Q: The target is phosphoribosylpyrophosphate synthetase from Pontibacter: MPSYSTLQEAIAALREQGFTHTFIIQNKQIFCPDREQTINPEQLTLLERHPIADPQLGQRELYGFRTHDGALALMTNTYAEYEPEVFENIFSRCVHHTTRRA

The starting design is a 76-residue minibinder: MSKKERKIEIFEKLRELVKSGKASDEELDALLNEFAALLSPKQAKTFKIIVYRAYRIARDKHYAPNGFEDFILFFI

Backbone model:
């Protein structure tokens, strides 16, 4: 698992890998400003999950999602600290890109 | 100065103003417009909404919401 020293470093790395879109949570929904659209979590596949111990910001996680039409987007766990029930709802509804279950 | 370095400079100023909770809307808008000139119109609109929301929470509740600067980092 790659290790990133800062959130900014992690964002830059995943941007370089093609995660060029951004997701935020607005009005209890995922919003993509690049498309001016709300996003259904059921249409998302979680591809990347990176815990980061940022010296200035503290513990963070960075997520990389793929939409059903192939766009790659980033989101942090900031909303898990801010509105944890909204964040949990989103994660429970995404398709996780994991290896076969044991 | 690169576009990224300019964004970081403006971000640090915005962070201080938002955390203070004492900036005027005019002060915030001036910095937001400077940052937004480096973004697409769609991103600029959402970026400004996020920052104004974070500022109002800080002013009204006497603390900045945890992690608001993370959202700004996505636009650098």
């Amino acid at each position: 698992m790659p290790s990133y020293s800062t959130l900014q470093e992690a964002i830059a790395a995943l941007r370089e890998q093609g995660f060029t879109h951004t997701f935020i949570i607005q009005n209890k929904q995922i919003f993509c400003p690049d498309r001016e659209q709300t996003i259904n979590p059921e249409q998302l596949t979680l591809l990347e999950r990176h815990p980061i111990a940022d010296p200035q910001l503290g513990q963070r996680e960075l997520y990389g999602f793929r939409t059903h039409d192939g766009a790659l987007a980033l989101m942090t766990n900031t909303y898990a600290e801010y509105e944890p029930e909204v964040f949990e709802n989103i994660f429970s509804r995404c398709v996780h890109h994991t290896t076969r279950r044991a | 100065m690169s576009k990224k370095e300019r964004k970081i400079e403006i971000f640090e100023k915005l962070r201080e103003l938002v955390k203070s909770g004492k900036a005027s809307d005019e002060e915030l808008d001036a910095l937001l417009n400077e940052f937004a000139a480096l973004l697409s119109p769609k991103q600029a609109k959402t970026f400004k909404i996020i920052v104004y929301r974070a500022y109002r929470i800080a002013r009204d509740k006497h603390y900045a919401p945890n992690g608001f600067e993370d959202f700004i980092l996505f636009f650098i």

Where do they meet?

A: Structures and outcomes are computed, not measured, so each verdict on binding is a prediction from a modeled interface. Binder helix 4 lies against a largely nonpolar patch that includes target Leu7, Ile11, Leu62 and Leu74. Binder Phe74 settles into this patch, while binder Asp70 forms a salt bridge with target Arg60. Binder helix 3 runs across target Pro33, Ile24 and Tyr82.

Q: What does the first step, I50H in binder helix 3, do?

A: It is predicted to be neutral. Histidine rests against target Ile24 as isoleucine does, although binder Pro65 loses target Tyr82 and binder Phe71 loses target Tyr79. The starting design remains the running best.

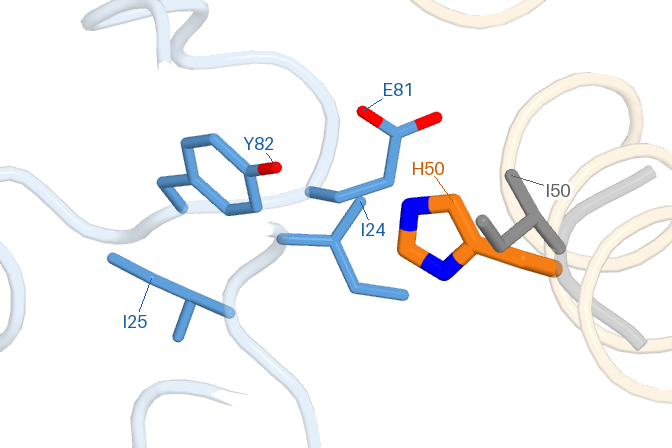
I50H near target Ile24, Ile25, Glu81 and Tyr82, with the old side chain gray, the new one orange and target residues blue. Here and below, any dashes link polar atoms that lie close in one sampled model; only those that persist from model to model count as bonds in the text.

Q: And I8S/R53M, in helices 1 and 3?

A: The pair comes out behind in the prediction and is dropped. Beforehand, binder Ile8 only grazes target Gln8, and binder Arg53 has no consistent partner. The variant cannot be placed reliably on the target, so contacts offer no explanation.

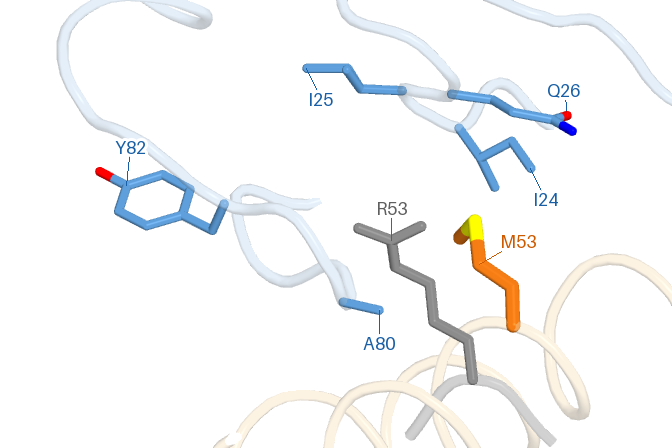
R53M near target Ile24, Ile25, Gln26 and Tyr82.

Q: How does D70S in helix 4 fare?

A: It is predicted to bind far more weakly and is discarded. Besides pairing with target Arg60, the aspartate hydrogen-bonds to target Thr78 and touches target Leu7 and Thr76. The variant's placement is uncertain, but a short, uncharged serine cannot supply the salt bridge, a likely reason for the loss.

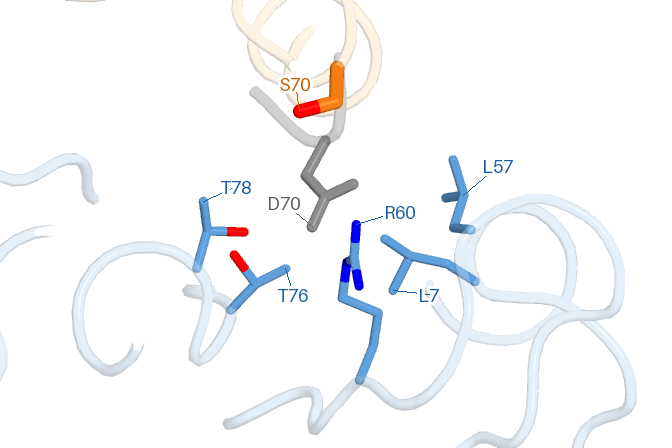
D70S, laid onto the earlier design's pose, near target Leu7, Arg60, Thr76 and Thr78.

Q: What about Q43L in helix 3?

A: This is expected to be a weaker binder, so the glutamine stays. It only brushes target Asp34, whereas leucine leans on target Pro33. However, binder Ile57 and Phe71 lose target Tyr82 and Tyr79 respectively, which may outweigh the local gain.

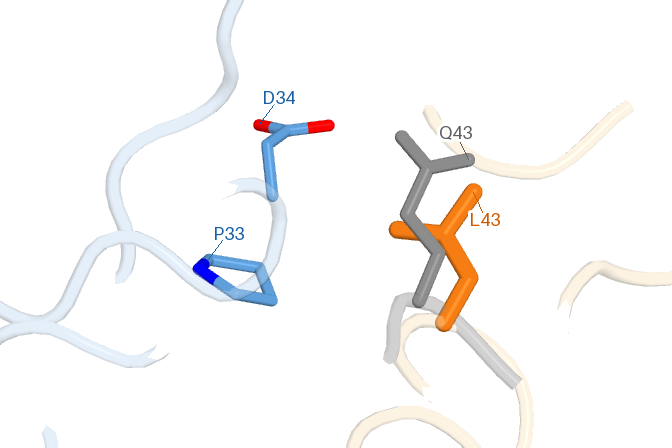
Q43L beside target Pro33 and Asp34.

Q: What happens with P65A, in the loop before helix 4?

A: It is predicted to be beneficial and becomes the running best. Alanine gives up proline's contact with target Tyr82, and binder Glu69 leaves target Leu57. In return, binder Ile49 and Ile50 reach target Pro33, and the latter also meets target Thr22. A less constrained loop may let helix 3 seat better.

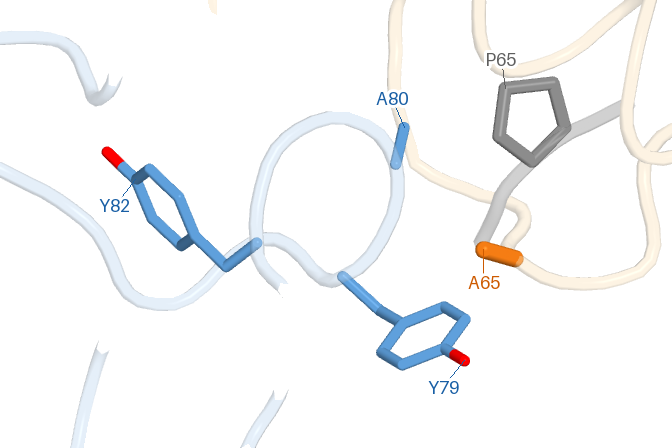
P65A near target Tyr79, Ala80 and Tyr82.

Q: From there, what does A65P/L73A do?

A: It comes out far behind in the prediction and is set aside. The restored proline regains target Tyr82. In helix 4, binder Leu73 covers target Leu7, Gln8 and Ile11, whereas alanine scarcely reaches the last of these. The backbone hydrogen bond from binder Phe74 to target Arg15 also goes. Lost nonpolar surface probably matters, but this step also undoes P65A.

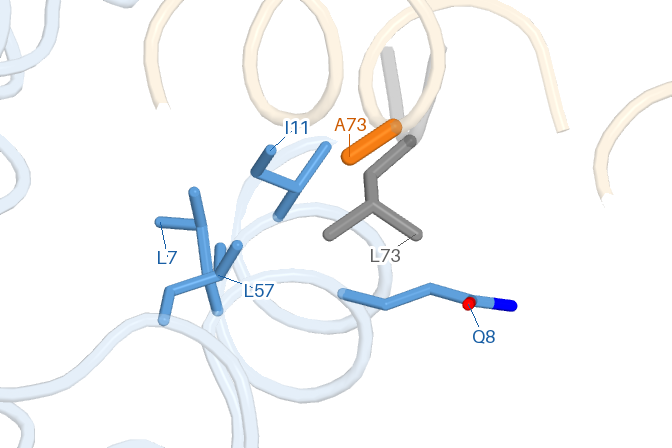
L73A near target Leu7, Gln8, Ile11 and Leu57.

Q: And F68L in helix 4?

A: Weaker binding is predicted, so phenylalanine stays. It has no lasting target contact here, while leucine skims target Tyr82 and binder Glu69 regains target Leu57. These contacts do not explain the result.

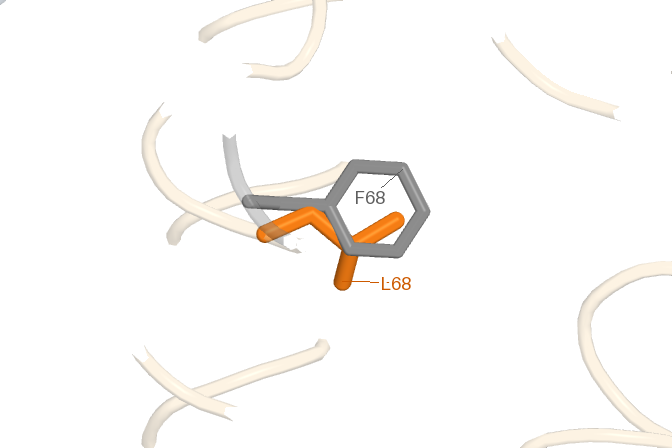
F68L, with no target residue close enough to be drawn.

Q: What about I8Q/N66P, in helix 1 and the loop before helix 4?

A: The pair is predicted to bind more tightly, and both substitutions join P65A in the running best. Binder Gln8 hydrogen-bonds to target Gln8, an amide that isoleucine only grazes. Binder Pro66 lightly touches target Glu81 and Tyr82, where asparagine has no regular partner. The polar match or a stiffer loop could help, but neither is isolated.

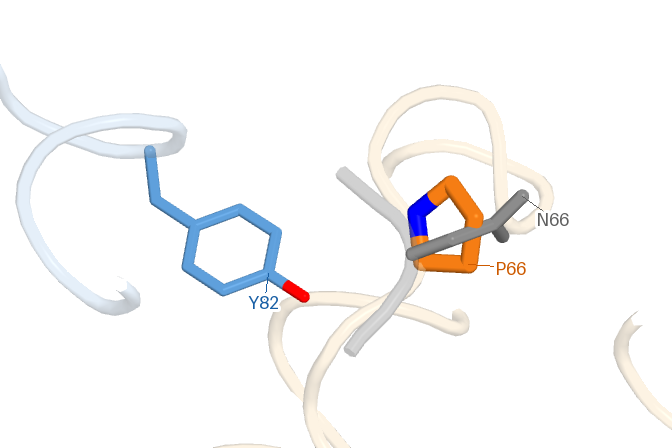
N66P near target Tyr82.

Q: How does F75H in helix 4 do?

A: It is predicted to be strongly deleterious and is not kept. Binder Phe75 has no stable target contact, and histidine merely brushes target Thr22. Yet the binder shifts, and its helix 1 loses target Gln8, Gln56 and Leu57. The nonpolar ring may support the binder's own fold.

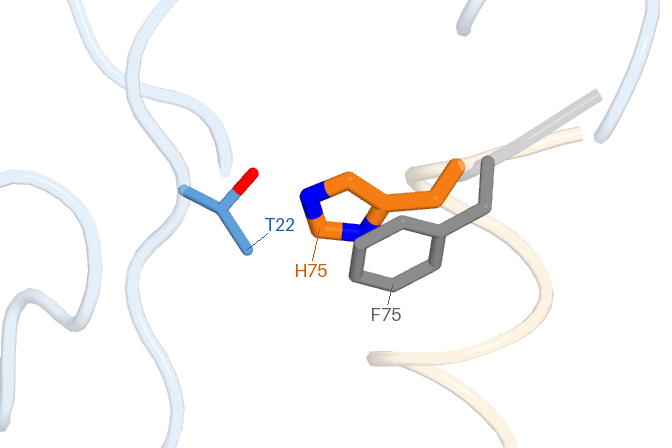
F75H near target Thr22.

Q: What does R53M do alone?

A: The variant is expected to be a weaker binder, so arginine stays. In the running best, binder Arg53 lies against target Gln26 and hydrogen-bonds to the backbone of target Ile25. Methionine touches target Ile24 and Gln26 but cannot donate that bond, which plausibly explains the loss.

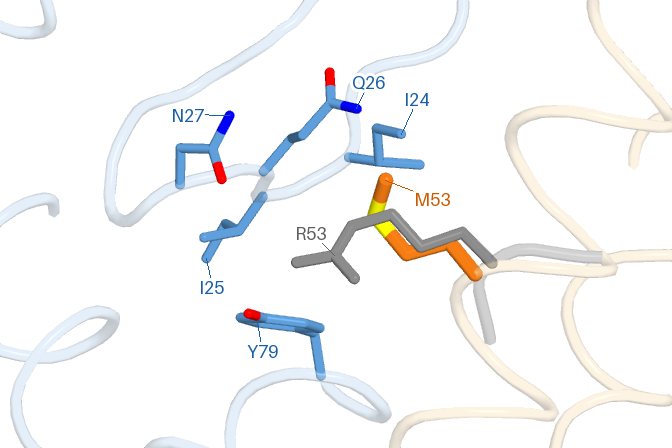
R53M near target Ile24, Ile25, Gln26 and Asn27.

Q: And I50L/A65V?

A: This step comes out behind in the prediction, and neither substitution is kept. Binder Ile50 spans target Thr22, Ile24 and Pro33, while leucine holds only target Ile24. Binder Ala65 by now touches target Tyr82 and makes a backbone hydrogen bond to it; valine keeps the touch without the bond. Either change in shape could be responsible.

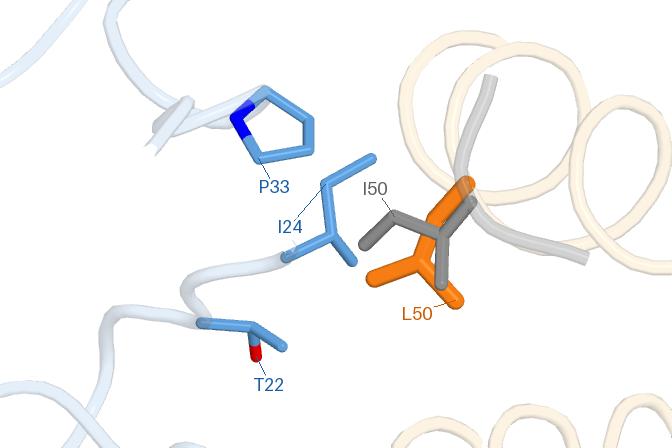
I50L near target Thr22, Ile24 and Pro33.

Q: What about R15L in binder helix 1?

A: It comes out level in the prediction, leaving the running best unchanged. Leucine lies against target Gln56 and Leu57 just as arginine does, suggesting that this spot does not depend on a positive charge.

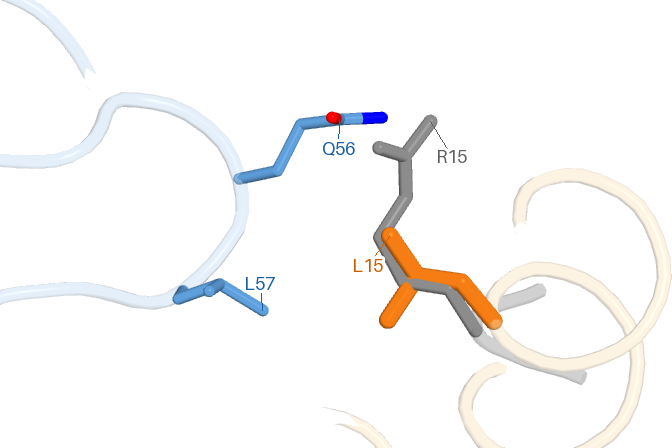
R15L beside target Gln56 and Leu57.

Q: And R15Y at the same position?

A: This is expected to be a stronger binder and becomes the running best. Tyrosine keeps those contacts and adds a hydrogen bond to the backbone of target Gln56, so a ring bearing a hydroxyl seems to suit the loop. Farther away, binder Lys61, Phe68 and Phe71 all gain contact with target Tyr82.

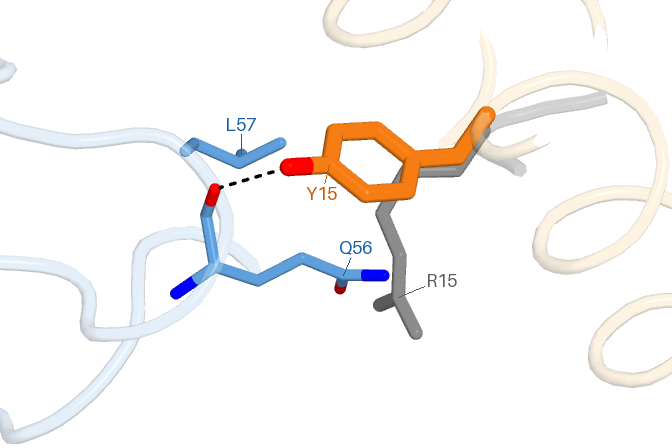
R15Y beside target Gln56 and Leu57.

Q: What happens with I57A in helix 3?

A: The design is predicted to bind much more weakly, so isoleucine stays. Binder Ile57 presses against target Tyr82, which alanine fails to hold. The hydrogen bonds from binder Lys61 and Phe68 to that tyrosine vanish too, suggesting that the larger side chain supports the whole cluster.

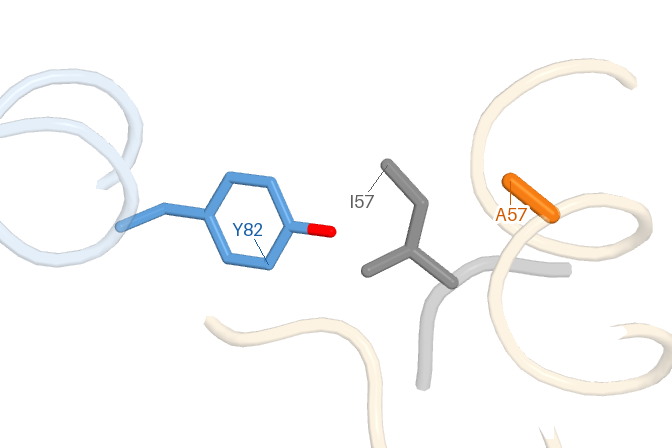
I57A near target Tyr82.

Q: How does L73A/F75H fare?

A: It falls far behind in the prediction and is dropped. Binder Leu73 normally rests on target Leu7 and Gln8, but the variant has no trustworthy placement from which to read new contacts. F75H alone is already costly in an earlier step, so the share of L73A is unknown.

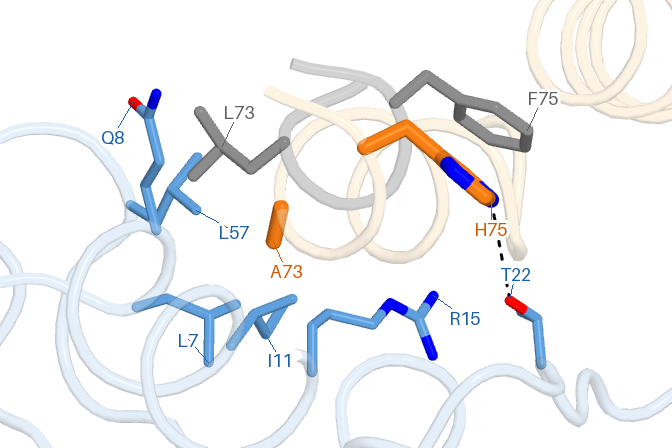
L73A/F75H near target Leu7, Gln8, Ile11 and Thr22.

Q: And F74L/F75H?

A: This pair is predicted to be strongly deleterious and is also dropped. In the running best, binder Phe74 nestles among target Ile11, Thr22, Leu62, Leu74 and Thr76. Leucine may fill that space poorly, but the variant's pose is unreliable and F75H clouds the comparison.

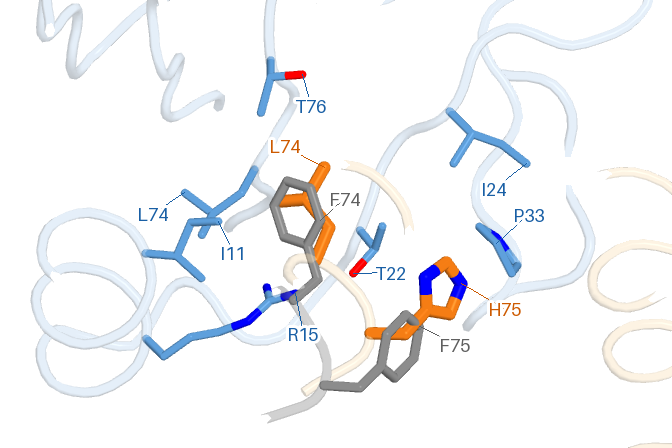
F74L/F75H near target Ile11, Arg15, Thr22, Leu74 and Thr76.

Q: What does I50H do on the present running best?

A: Now it is expected to be a far weaker binder, and isoleucine stays. Histidine keeps target Ile24 and hydrogen-bonds to target Gln26, but abandons target Thr22 and Pro33. The salt bridge from binder Lys45 to target Glu36 also breaks. The starting design lacks these lost contacts, which may be why the same substitution is neutral there.

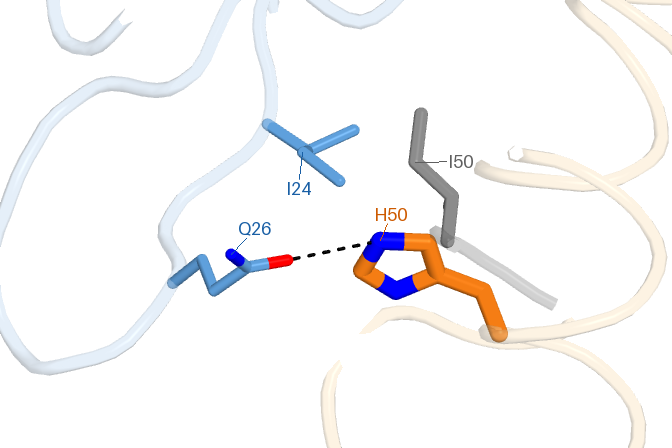
I50H, with the old binder laid onto the new pose, near target Ile24 and Gln26.

Q: What about D70E/I76M, in helix 4 and at the binder's C-terminus?

A: It is predicted to bind much more weakly and is not kept. Glutamate retains the links to target Arg60 and Thr78 and adds a hydrogen bond to target Thr76, while binder residue 76 grazes target Gln8 either way. Elsewhere, binder Glu12, Arg53 and Ile57 lose contacts with target Gln56, Ile25 and Tyr82 respectively. The longer acid may strain the wider fit, though its effect is not isolated.

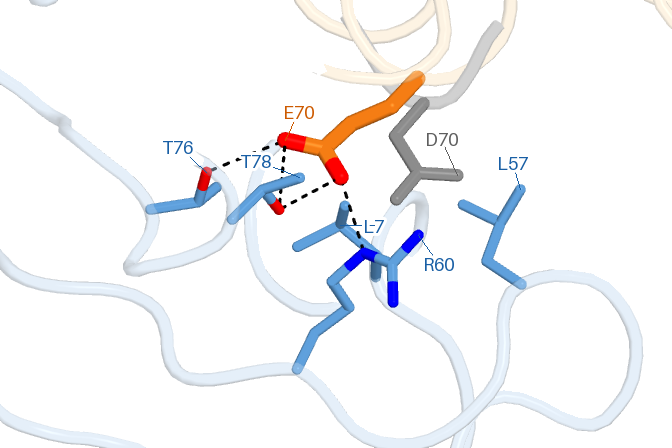
D70E near target Leu7, Arg60, Thr76 and Thr78.

Q: And F74L by itself?

A: It comes out far behind in the prediction, so phenylalanine stays. Leucine keeps most of the same neighbors but misses target Leu62. The binder shifts, and its Glu12 and Tyr15 lose their hydrogen bonds to target Gln56. The full aromatic ring appears to set how the binder sits.

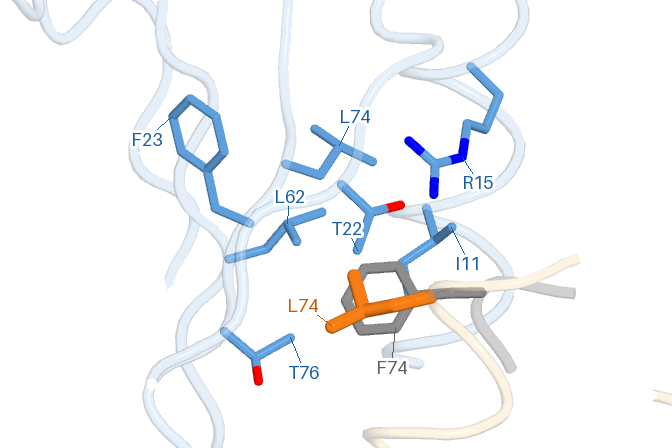
F74L among target Ile11, Thr22, Leu62, Leu74 and Thr76.

Q: Which design is best overall?

A: The one carrying I8Q/R15Y/P65A/N66P, which has a confidently modeled interface and is predicted to bind far more tightly than the start: MSKKERKQEIFEKLYELVKSGKASDEELDALLNEFAALLSPKQAKTFKIIVYRAYRIARDKHYAAPGFEDFILFFI

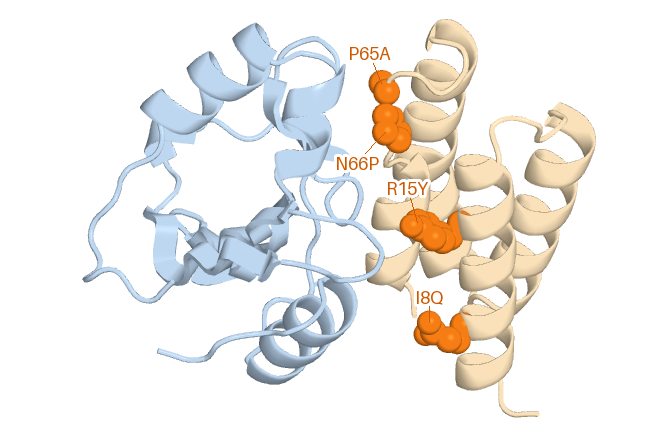
The final complex, with the target pale blue, the binder pale orange and the side chains of I8Q/R15Y/P65A/N66P as orange spheres.

Q: What does this target want from a binder?

A: On binder helix 4, the predictions favor an aromatic Phe74 in the nonpolar patch and a short acid, Asp70, facing target Arg60 and Thr78. Binder Phe71 and Leu73 add nonpolar cover, though neither is changed alone. On helix 3, they favor branched, nonpolar Ile50 and Ile57, against target Ile24 and Tyr82 respectively, and a hydrogen-bond donor, Arg53, reaching the target backbone.

Around that core, they favor binder Tyr15, which both packs and hydrogen-bonds at target Gln56, and a small Ala65 in the binder's loop. Binder Gln8 and Pro66 are supported only as a pair.

They disfavor shrinking binder positions 57, 70 or 74, placing histidine at 75 or at a well-packed 50, and placing leucine at 43 or 68. Even a residue with little target contact can matter, and a new local contact is worth having only if the rest of the modeled interface holds up.